# A nanobody against a BrnT family toxin

Target, a BrnT family toxin from Paracoccaceae (possibly a single domain of it): MKFEYDPDKSAANREKHGIDFDEAQALWDDPYLIEAPAKVTDEPRFLAVGMIGARHWTAVYTHRSDRVRIISVRRARKQEIDHYEGD

Starting nanobody (VHH): QVQLVESGGGLVQPGGSLRLSCAASGFPVSRGFMNWYRQVPGQGLEWVTSITRRGFLYYADSVKGRFTVSRDNPKSTVSLQMNSLKPEDTGVYYCMAFITEGGPSLHWGQGTQVTVSS

Computed backbone of the complex, before any changes:
Amino acid sequence: MKFEYDPDKSAANREKHGIDFDEAQALWDDPYLIEAPAKVTDEPRFLAVGMIGARHWTAVYTHRSDRVRIISVRRARKQEIDHYEGD
Amino acid sequence: QVQLVESGGGLVQPGGSLRLSCAASGFPVSRGFMNWYRQVPGQGLEWVTSITRRGFLYYADSVKGRFTVSRDNPKSTVSLQMNSLKPEDTGVYYCMAFITEGGPSLHWGQGTQVTVSS
């Protein structure tokens, strides 16, 4: 309901990173999700780092009116995991 | 109901200072990803600054060193101290909350006008 995305990019993300943008929506159920602005050129983008099950993921997203647009999702990097865990 | 109300805008000369306030109700402000945006005349909506749920602070390059964002959890407010103001800082400043409890949702205030002019 509150998410949008390009279906072709979602399918490509699953092929490349092992997760599509429907599955990635569960990231926002993580009460410990951390957020940061990403570097932007035209439209502000944000990073979300959190867990789905036992795995850490990093999503790039933007705000569109009252919706979250998911742009890409990948496994979180070590530095992002360390930040999430407070180490 | 989530509500955000900005205040503290006004007319100020270049080099001056203003302090904006965003009063949040309907959620604990510490549980929101809190942001300031501005609508500059003739330009789109521009991100200015953020304070995360964990208290990390982020600033757009154009305002670093001049603006300071802060949060007062007991008073349920987010503040934006703006120093060394320039005419290009003129615009309508909006507080925005991104809340994930119960599914993600975006909430915008009505905005407060900041005018930097001689």
């Amino acid at each position: 309901m509150k998410f949008e995305y390009d279906p072709d990019k979602s399918a490509a993300n699953r092929e490349k990173h092992g997760i599509d943008f429907d599955e990635a929506q569960a990231l926002w159920d993580d009460p410990y999700l951390i957020e940061a602005p990403a570097k932007v050129t035209d439209e502000p983008r944000f990073l979300a780092v959190g867990m789905i099950g036992a795995r850490h993921w990093t999503a790039v997203y933007t705000h569109r009116s009252d919706r979250v647009r998911i742009i890409s999702v990948r496994r979180a990097r070590k530095q992002e995991i360390d930040h999430y865990e407070g180490d | 109901q989530v509500q955000l109300v900005e205040s503290g805008g006004g007319l100020v000369q270049p080099g001056g200072s203003l302090r904006l306030s965003c009063a949040a109700s309907g959620f604990p402000v510490s549980r929101g990803f809190m942001n300031w945006y501005r609508q500059v005349p003739g330009q789109g909506l521009e991100w200015v600054t953020s304070i995360t749920r964990r208290g990390f602070l982020y600033y757009a390059d154009s305002v670093k060193g001049r603006f300071t964002v802060s949060r007062d959890n007991p008073k349920s407010t987010v503040s934006l101290q703006m120093n060394s103001l320039k005419p290009e800082d003129t615009g309508v400043y909006y507080c925005m909350a991104f809340i994930t409890e119960g599914g993600p949702s975006l909430h915008w205030g009505q905005g407060t006008q900041v005018t930097v002019s001689s």

The site spans target strand residues I34 to P37, F46, Y61, H63, R67 and V68, helical W28, H83 and Y84, and neighboring loops. The nanobody meets it with all three CDRs and part of its framework. Numbering is sequential along each chain and follows no antibody scheme. All structures and outcomes here are unverified predictions from a structural model, not measurements.

## 1. T52H

Variant T52H has lower predicted affinity than the starting design. The CDR2 threonine only grazes target E35, and with the larger histidine the model cannot place the binder reliably, so no contacts explain the loss.

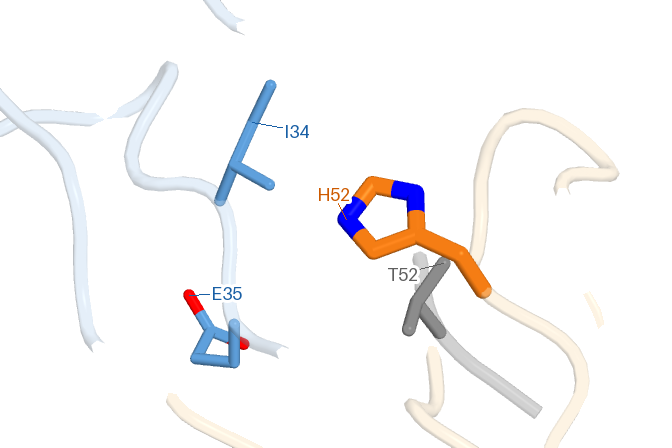
T52H beside target I34 and E35, with the old side chain in gray, the new one in orange and target residues in blue. In every panel, a dashed line is a polar contact in that particular model; some don't hold up in repeat predictions, and the text doesn't count them.

## 2. F56L and L106I

With F56L and L106I, predicted binding deteriorates. In the starting design, F56 of CDR2 rests against target H83, and L106 of CDR3 against target H63, D66 and R67. Both replacements keep a hydrophobic side chain but alter its shape. No dependable complex emerges, and their effects cannot be separated.

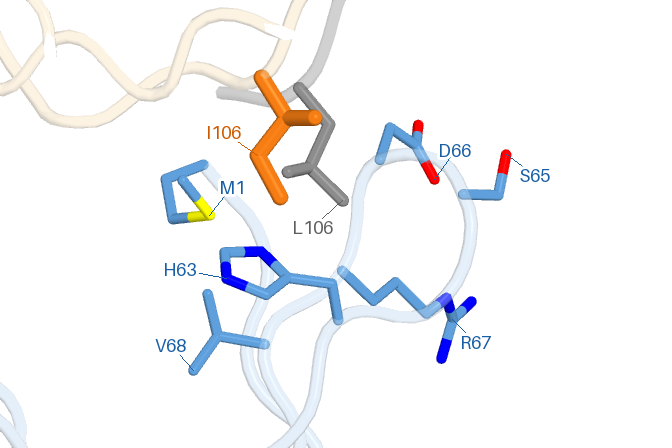
L106I with target H63, S65, D66, R67 and V68.

## 3. F98E and E101D

From what the model says, F98E and E101D together likely enhance binding by a large margin. In CDR3, F98 lies against target W28, Y61 and V68. Glutamate instead forms hydrogen bonds with target W28, Y61 and H63, despite the like charge of target E35 nearby. These rings all carry polar groups that a carboxylate can engage and a phenyl ring cannot.

Farther along the loop, E101 has no lasting contact, whereas D101 makes a backbone hydrogen bond with target K2. Binder W47, T52 and T100 also gain contacts with target F46, E35 and W28, respectively. This variant alone cannot divide the credit, and both replacements enter the running best.

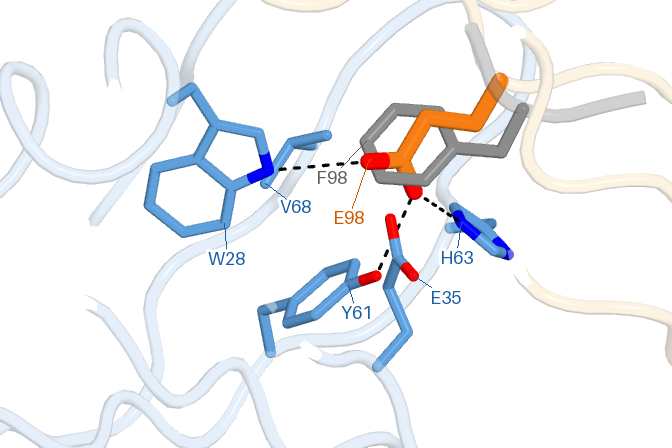
F98E among target W28, E35, Y61, H63 and V68.

## 4. P104G

According to the structural model, P104G leaves binding about the same. The CDR3 proline sits against target K2, F3, W28 and V68, while glycine merely brushes K2 and W28. Binder S105 and L106 pick up contacts with target K2 and V68, which may compensate. The running best keeps proline.

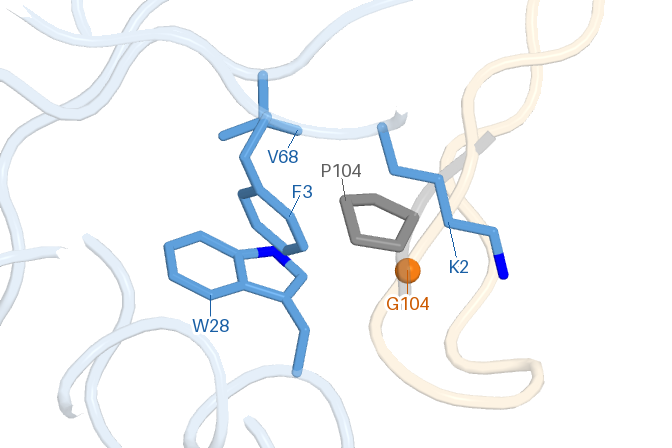
P104G with target K2, F3, W28 and V68.

## 5. S50H and T100I

The variant with S50H and T100I shows poorer predicted binding. In CDR2, histidine reaches target P37 and F46, where serine only skims F46. In CDR3, isoleucine meets target W28 as threonine does. However, binder F33 loses target F46, and binder T52 and R53 lose their contact and salt bridge, respectively, with target E35. Added bulk may displace these neighbors, though neither replacement is tested alone.

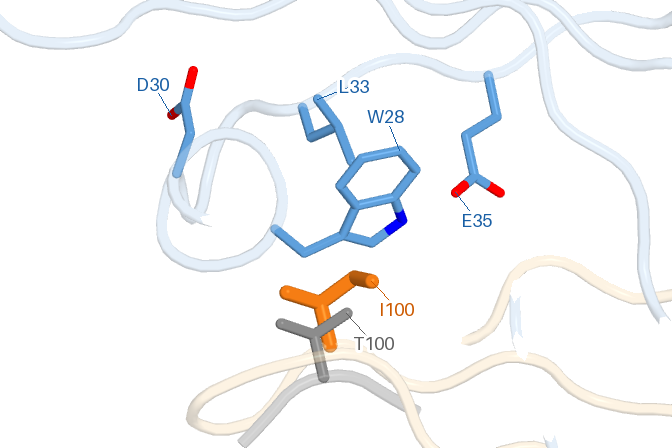
T100I with target W28, D30, L33 and E35.

## 6. P104L

Variant P104L has higher predicted affinity and becomes the running best. Leucine touches the same target residues as proline, K2, F3, W28 and V68, and binder R53 gains a backbone hydrogen bond with target E35. The longer, more flexible side chain may fit this largely hydrophobic patch more closely.

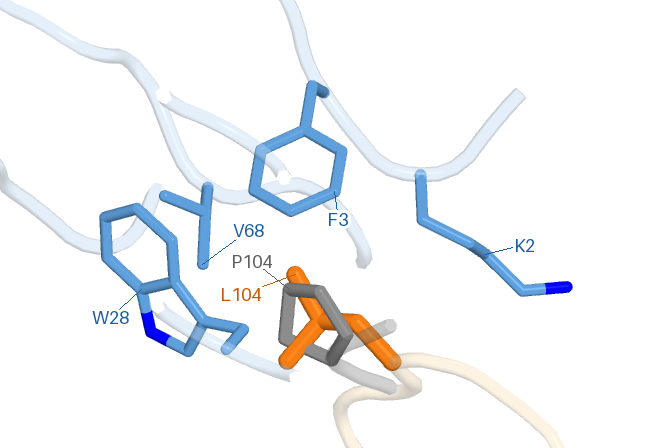
P104L against target K2, F3, W28 and V68.

## 7. T52K

With T52K, predicted binding deteriorates sharply. Threonine now lies against target E35, so a positive charge might seem complementary, yet the model finds no convincing arrangement for the complex. The long lysine may simply not fit here.

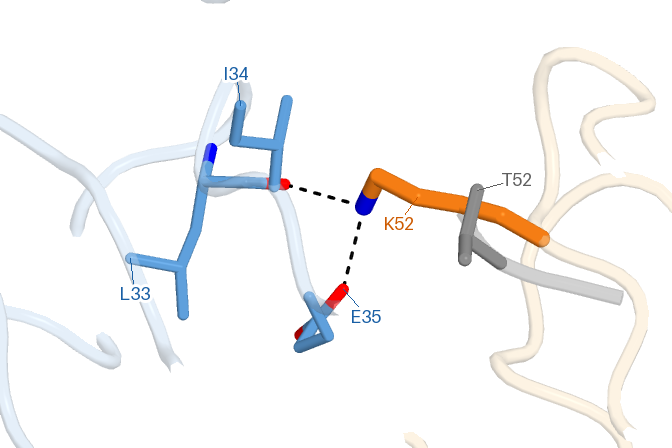
T52K near target L33, I34 and E35.

## 8. E98I

From what the model says, E98I likely diminishes binding greatly. Isoleucine gives up the hydrogen bonds to target W28, Y61 and H63 and makes only a glancing contact with Y61. Binder F33 loses target H63, and binder T52 and R53 each lose an interaction with target E35. This single replacement supports the inference that polar recognition at position 98 anchors the interface.

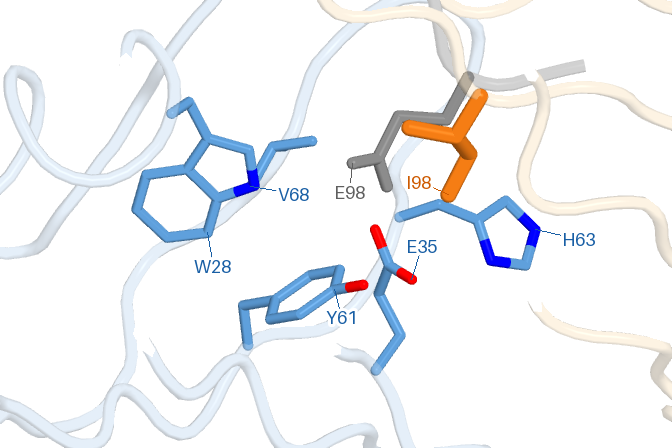
E98I among target W28, E35, Y61, H63 and V68.

## 9. T52H

According to the structural model, T52H increases binding over the running best, and it is carried forward. Where threonine simply touches target E35, histidine lies along I34 and E35 and forms hydrogen bonds with the E35 side chain and the backbone of L33 and E35. Binder Y37 gains contact with target F46, while binder R53 gives up some contact with target E35.

The same replacement fares worse in variant 1, before F98E, E101D and P104L are present. The altered CDR3 may hold the binder where the imidazole can reach its partners.

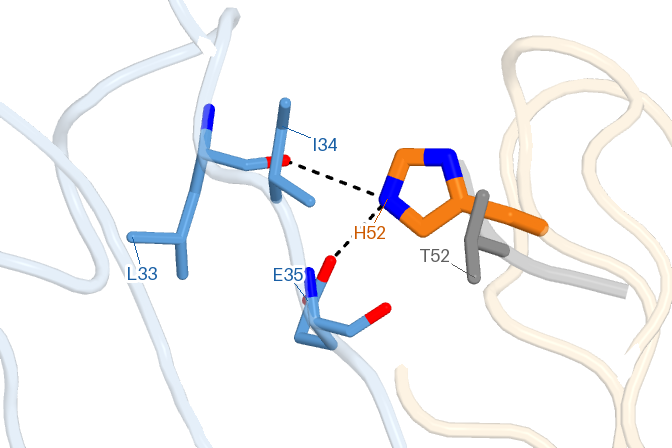
T52H with target L33, I34 and E35.

## 10. P28T

The P28T variant shows essentially unchanged predicted binding. Neither residue at this CDR1 position keeps contact with the target, which plausibly explains the indifference. Proline stays.

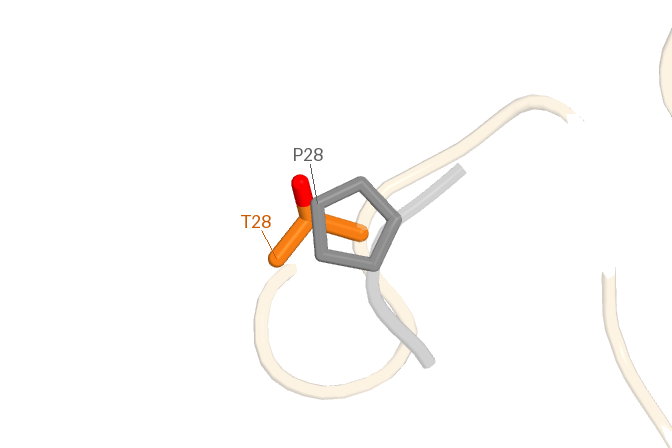
P28T, with no target residue close enough to be drawn.

## 11. L104P

Variant L104P has lower predicted affinity than the running best. Proline retains leucine's contacts with target F3, W28 and V68 and adds K2, but binder L106 loses target V68. Together with variant 6, this suggests that closeness of fit matters more than the number of residues touched.

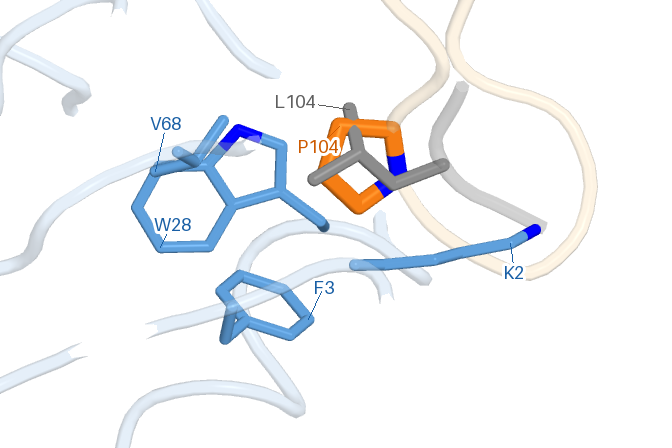
L104P against target K2, F3, W28 and V68.

## 12. R53F

With R53F, predicted binding deteriorates. The CDR2 arginine forms a salt bridge with target E35, whereas phenylalanine only brushes target P31, L33 and E35. An uncharged ring probably suits this acidic neighbor poorly, and a new contact between binder F56 and target I34 does not make up the difference.

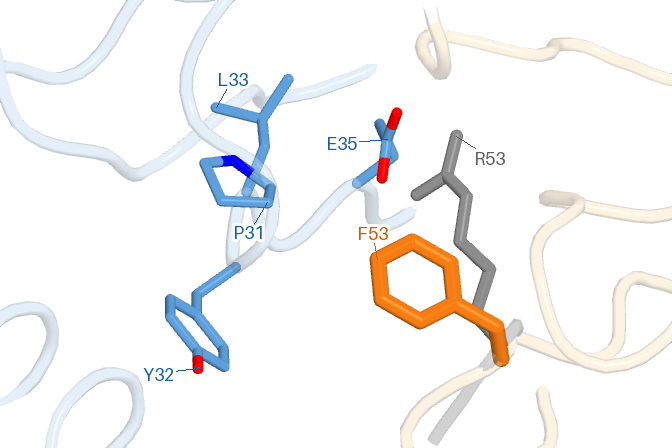
R53F near target P31, Y32, L33 and E35.

## 13. F33Y

From what the model says, F33Y likely diminishes binding. Either CDR1 ring lies against target E35 and F46, but with tyrosine, binder Y37 loses its own contact with F46. The added hydroxyl may disturb the packing around that target residue.

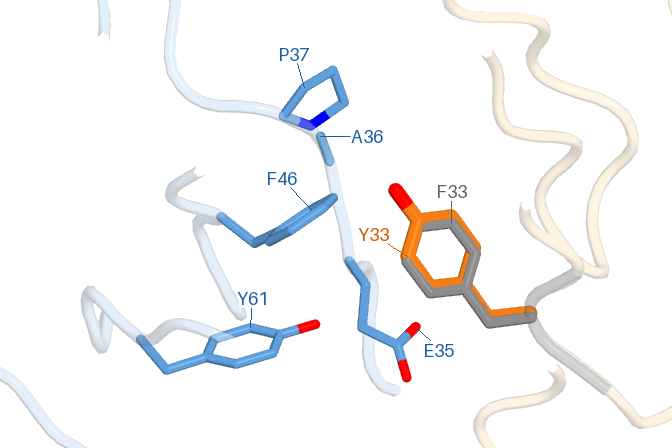
F33Y with target E35, A36, P37, F46 and Y61.

## 14. N35V

According to the structural model, N35V increases binding, and it joins the running best. Both side chains at this CDR1 position only graze target F46 and H63, and binder R54 loses a hydrogen bond to the backbone of target Y32. The contacts do not explain the gain. Valine may be easier to bury than a polar amide.

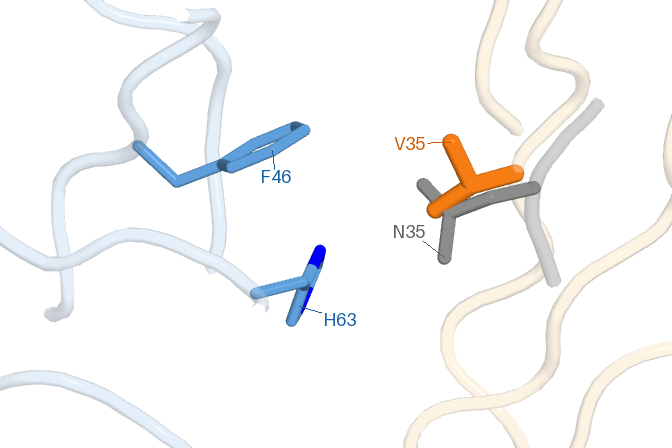
N35V near target F46 and H63.

## 15. H52T

The H52T variant shows poorer predicted binding. Threonine still touches target E35 but forfeits histidine's hydrogen bonds and its contact with target I34. Binder R53 also loses its hydrogen bond to the backbone of target L33. Binder F33 and R54 recover contacts with target H63 and Y32, apparently too little to compensate.

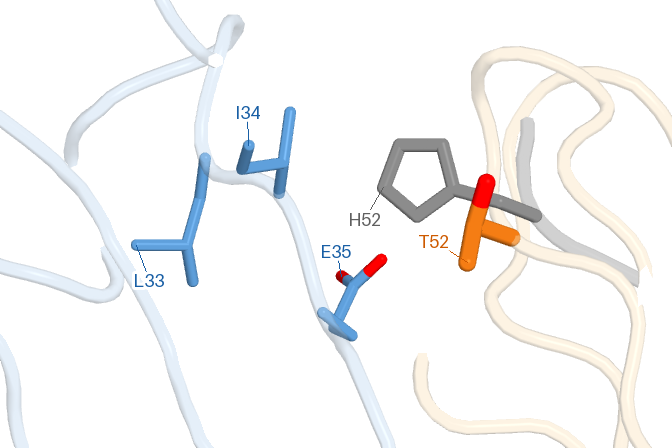
H52T with target L33, I34 and E35.

## 16. R53K

Variant R53K roughly matches the running best in predicted affinity. Arginine's salt bridge with target E35 and hydrogen bond to the backbone of target L33 give way to a hydrogen bond with the backbone of target P31. Set beside R53F, this suggests that a flexible, positive donor matters more than the particular salt bridge. Arginine is retained.

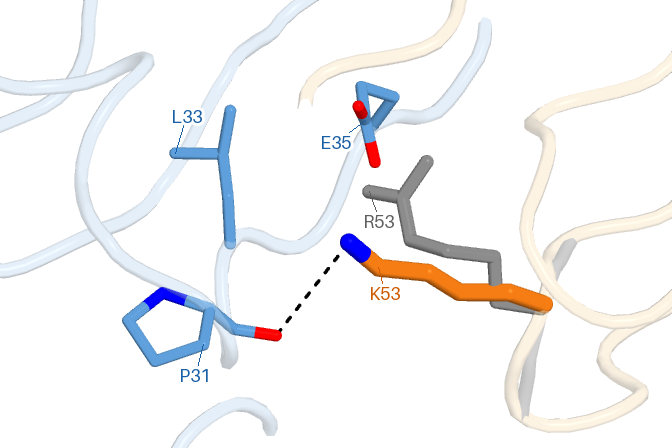
R53K near target P31, L33 and E35.

## 17. E98H

With E98H, predicted binding deteriorates. Histidine keeps hydrogen bonds to target W28, Y61 and H63 and sheds the like-charge pairing with target E35, but it loses contact with E35, and binder T100 loses target W28. Having the same bonding partners is evidently not enough, and the charge or shape of the carboxylate may suit them better.

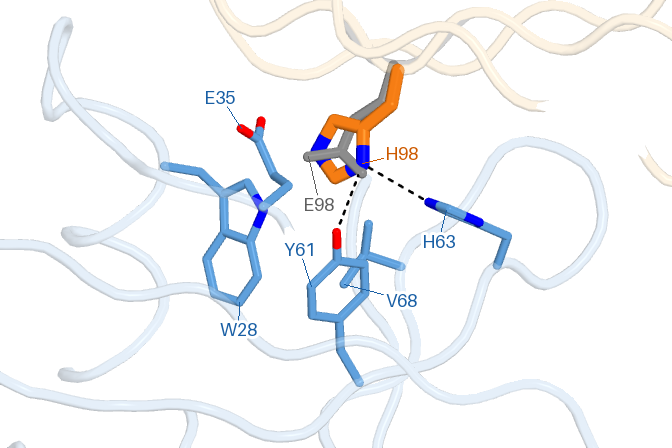
E98H among target W28, E35, Y61, H63 and V68.

## 18. E98R and L104Y

From what the model says, E98R and L104Y together likely diminish binding greatly. Arginine reverses the charge facing target W28, Y61 and H63, and tyrosine brings a bulky ring to the patch of target K2, F3, W28 and V68. The model yields no trustworthy complex, so either or both could be responsible.

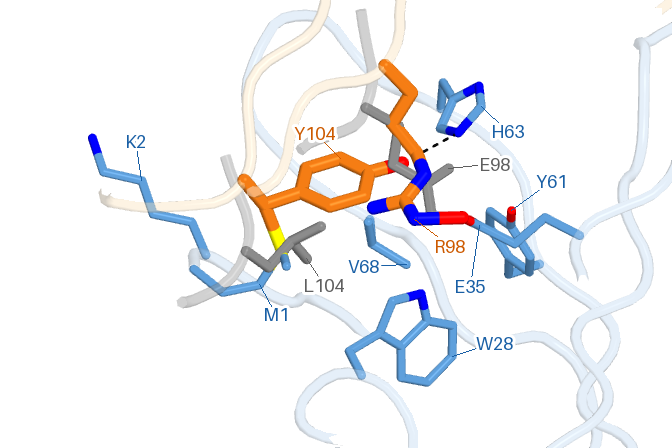
E98R and L104Y with target M1, K2, W28, E35, Y61, H63 and V68.

## The final design

The overall best is variant 14, which carries N35V, T52H, F98E, E101D and P104L. It is predicted to bind far better than the starting design, with a confidently modelled interface.

Final sequence: QVQLVESGGGLVQPGGSLRLSCAASGFPVSRGFMVWYRQVPGQGLEWVTSIHRRGFLYYADSVKGRFTVSRDNPKSTVSLQMNSLKPEDTGVYYCMAEITDGGLSLHWGQGTQVTVSS

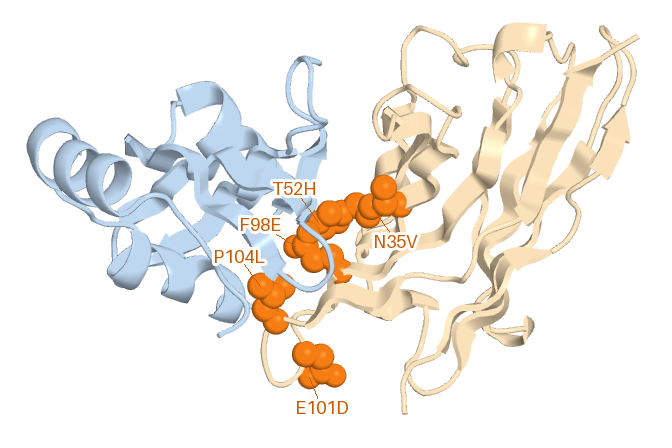
The final complex, with the target in pale blue, the binder in pale orange and side chains that differ from the start as orange spheres.

## What this target wants from a binder

The predictions favor glutamate at binder position 98, hydrogen-bonded to target W28, Y61 and H63, and leucine at 104 against target F3, W28 and V68. With that CDR3 in place, they favor histidine at 52 to engage target L33 to E35, with arginine or lysine at 53. In CDR1 they prefer phenylalanine at 33 and valine at 35.

The modelled interface also rests on binder Y37 and W47 around target P44 and F46, Y58 at target A36 and P37, R54 and F56 near target Y84 and H83, and M96 and L106 at target H63. None of these is varied alone, so their preferences remain open.

The predictions disfavor isoleucine or histidine at binder position 98, lysine at 52, phenylalanine at 53 and tyrosine at 33. They also caution against the pairs F56L with L106I, S50H with T100I, and E98R with L104Y.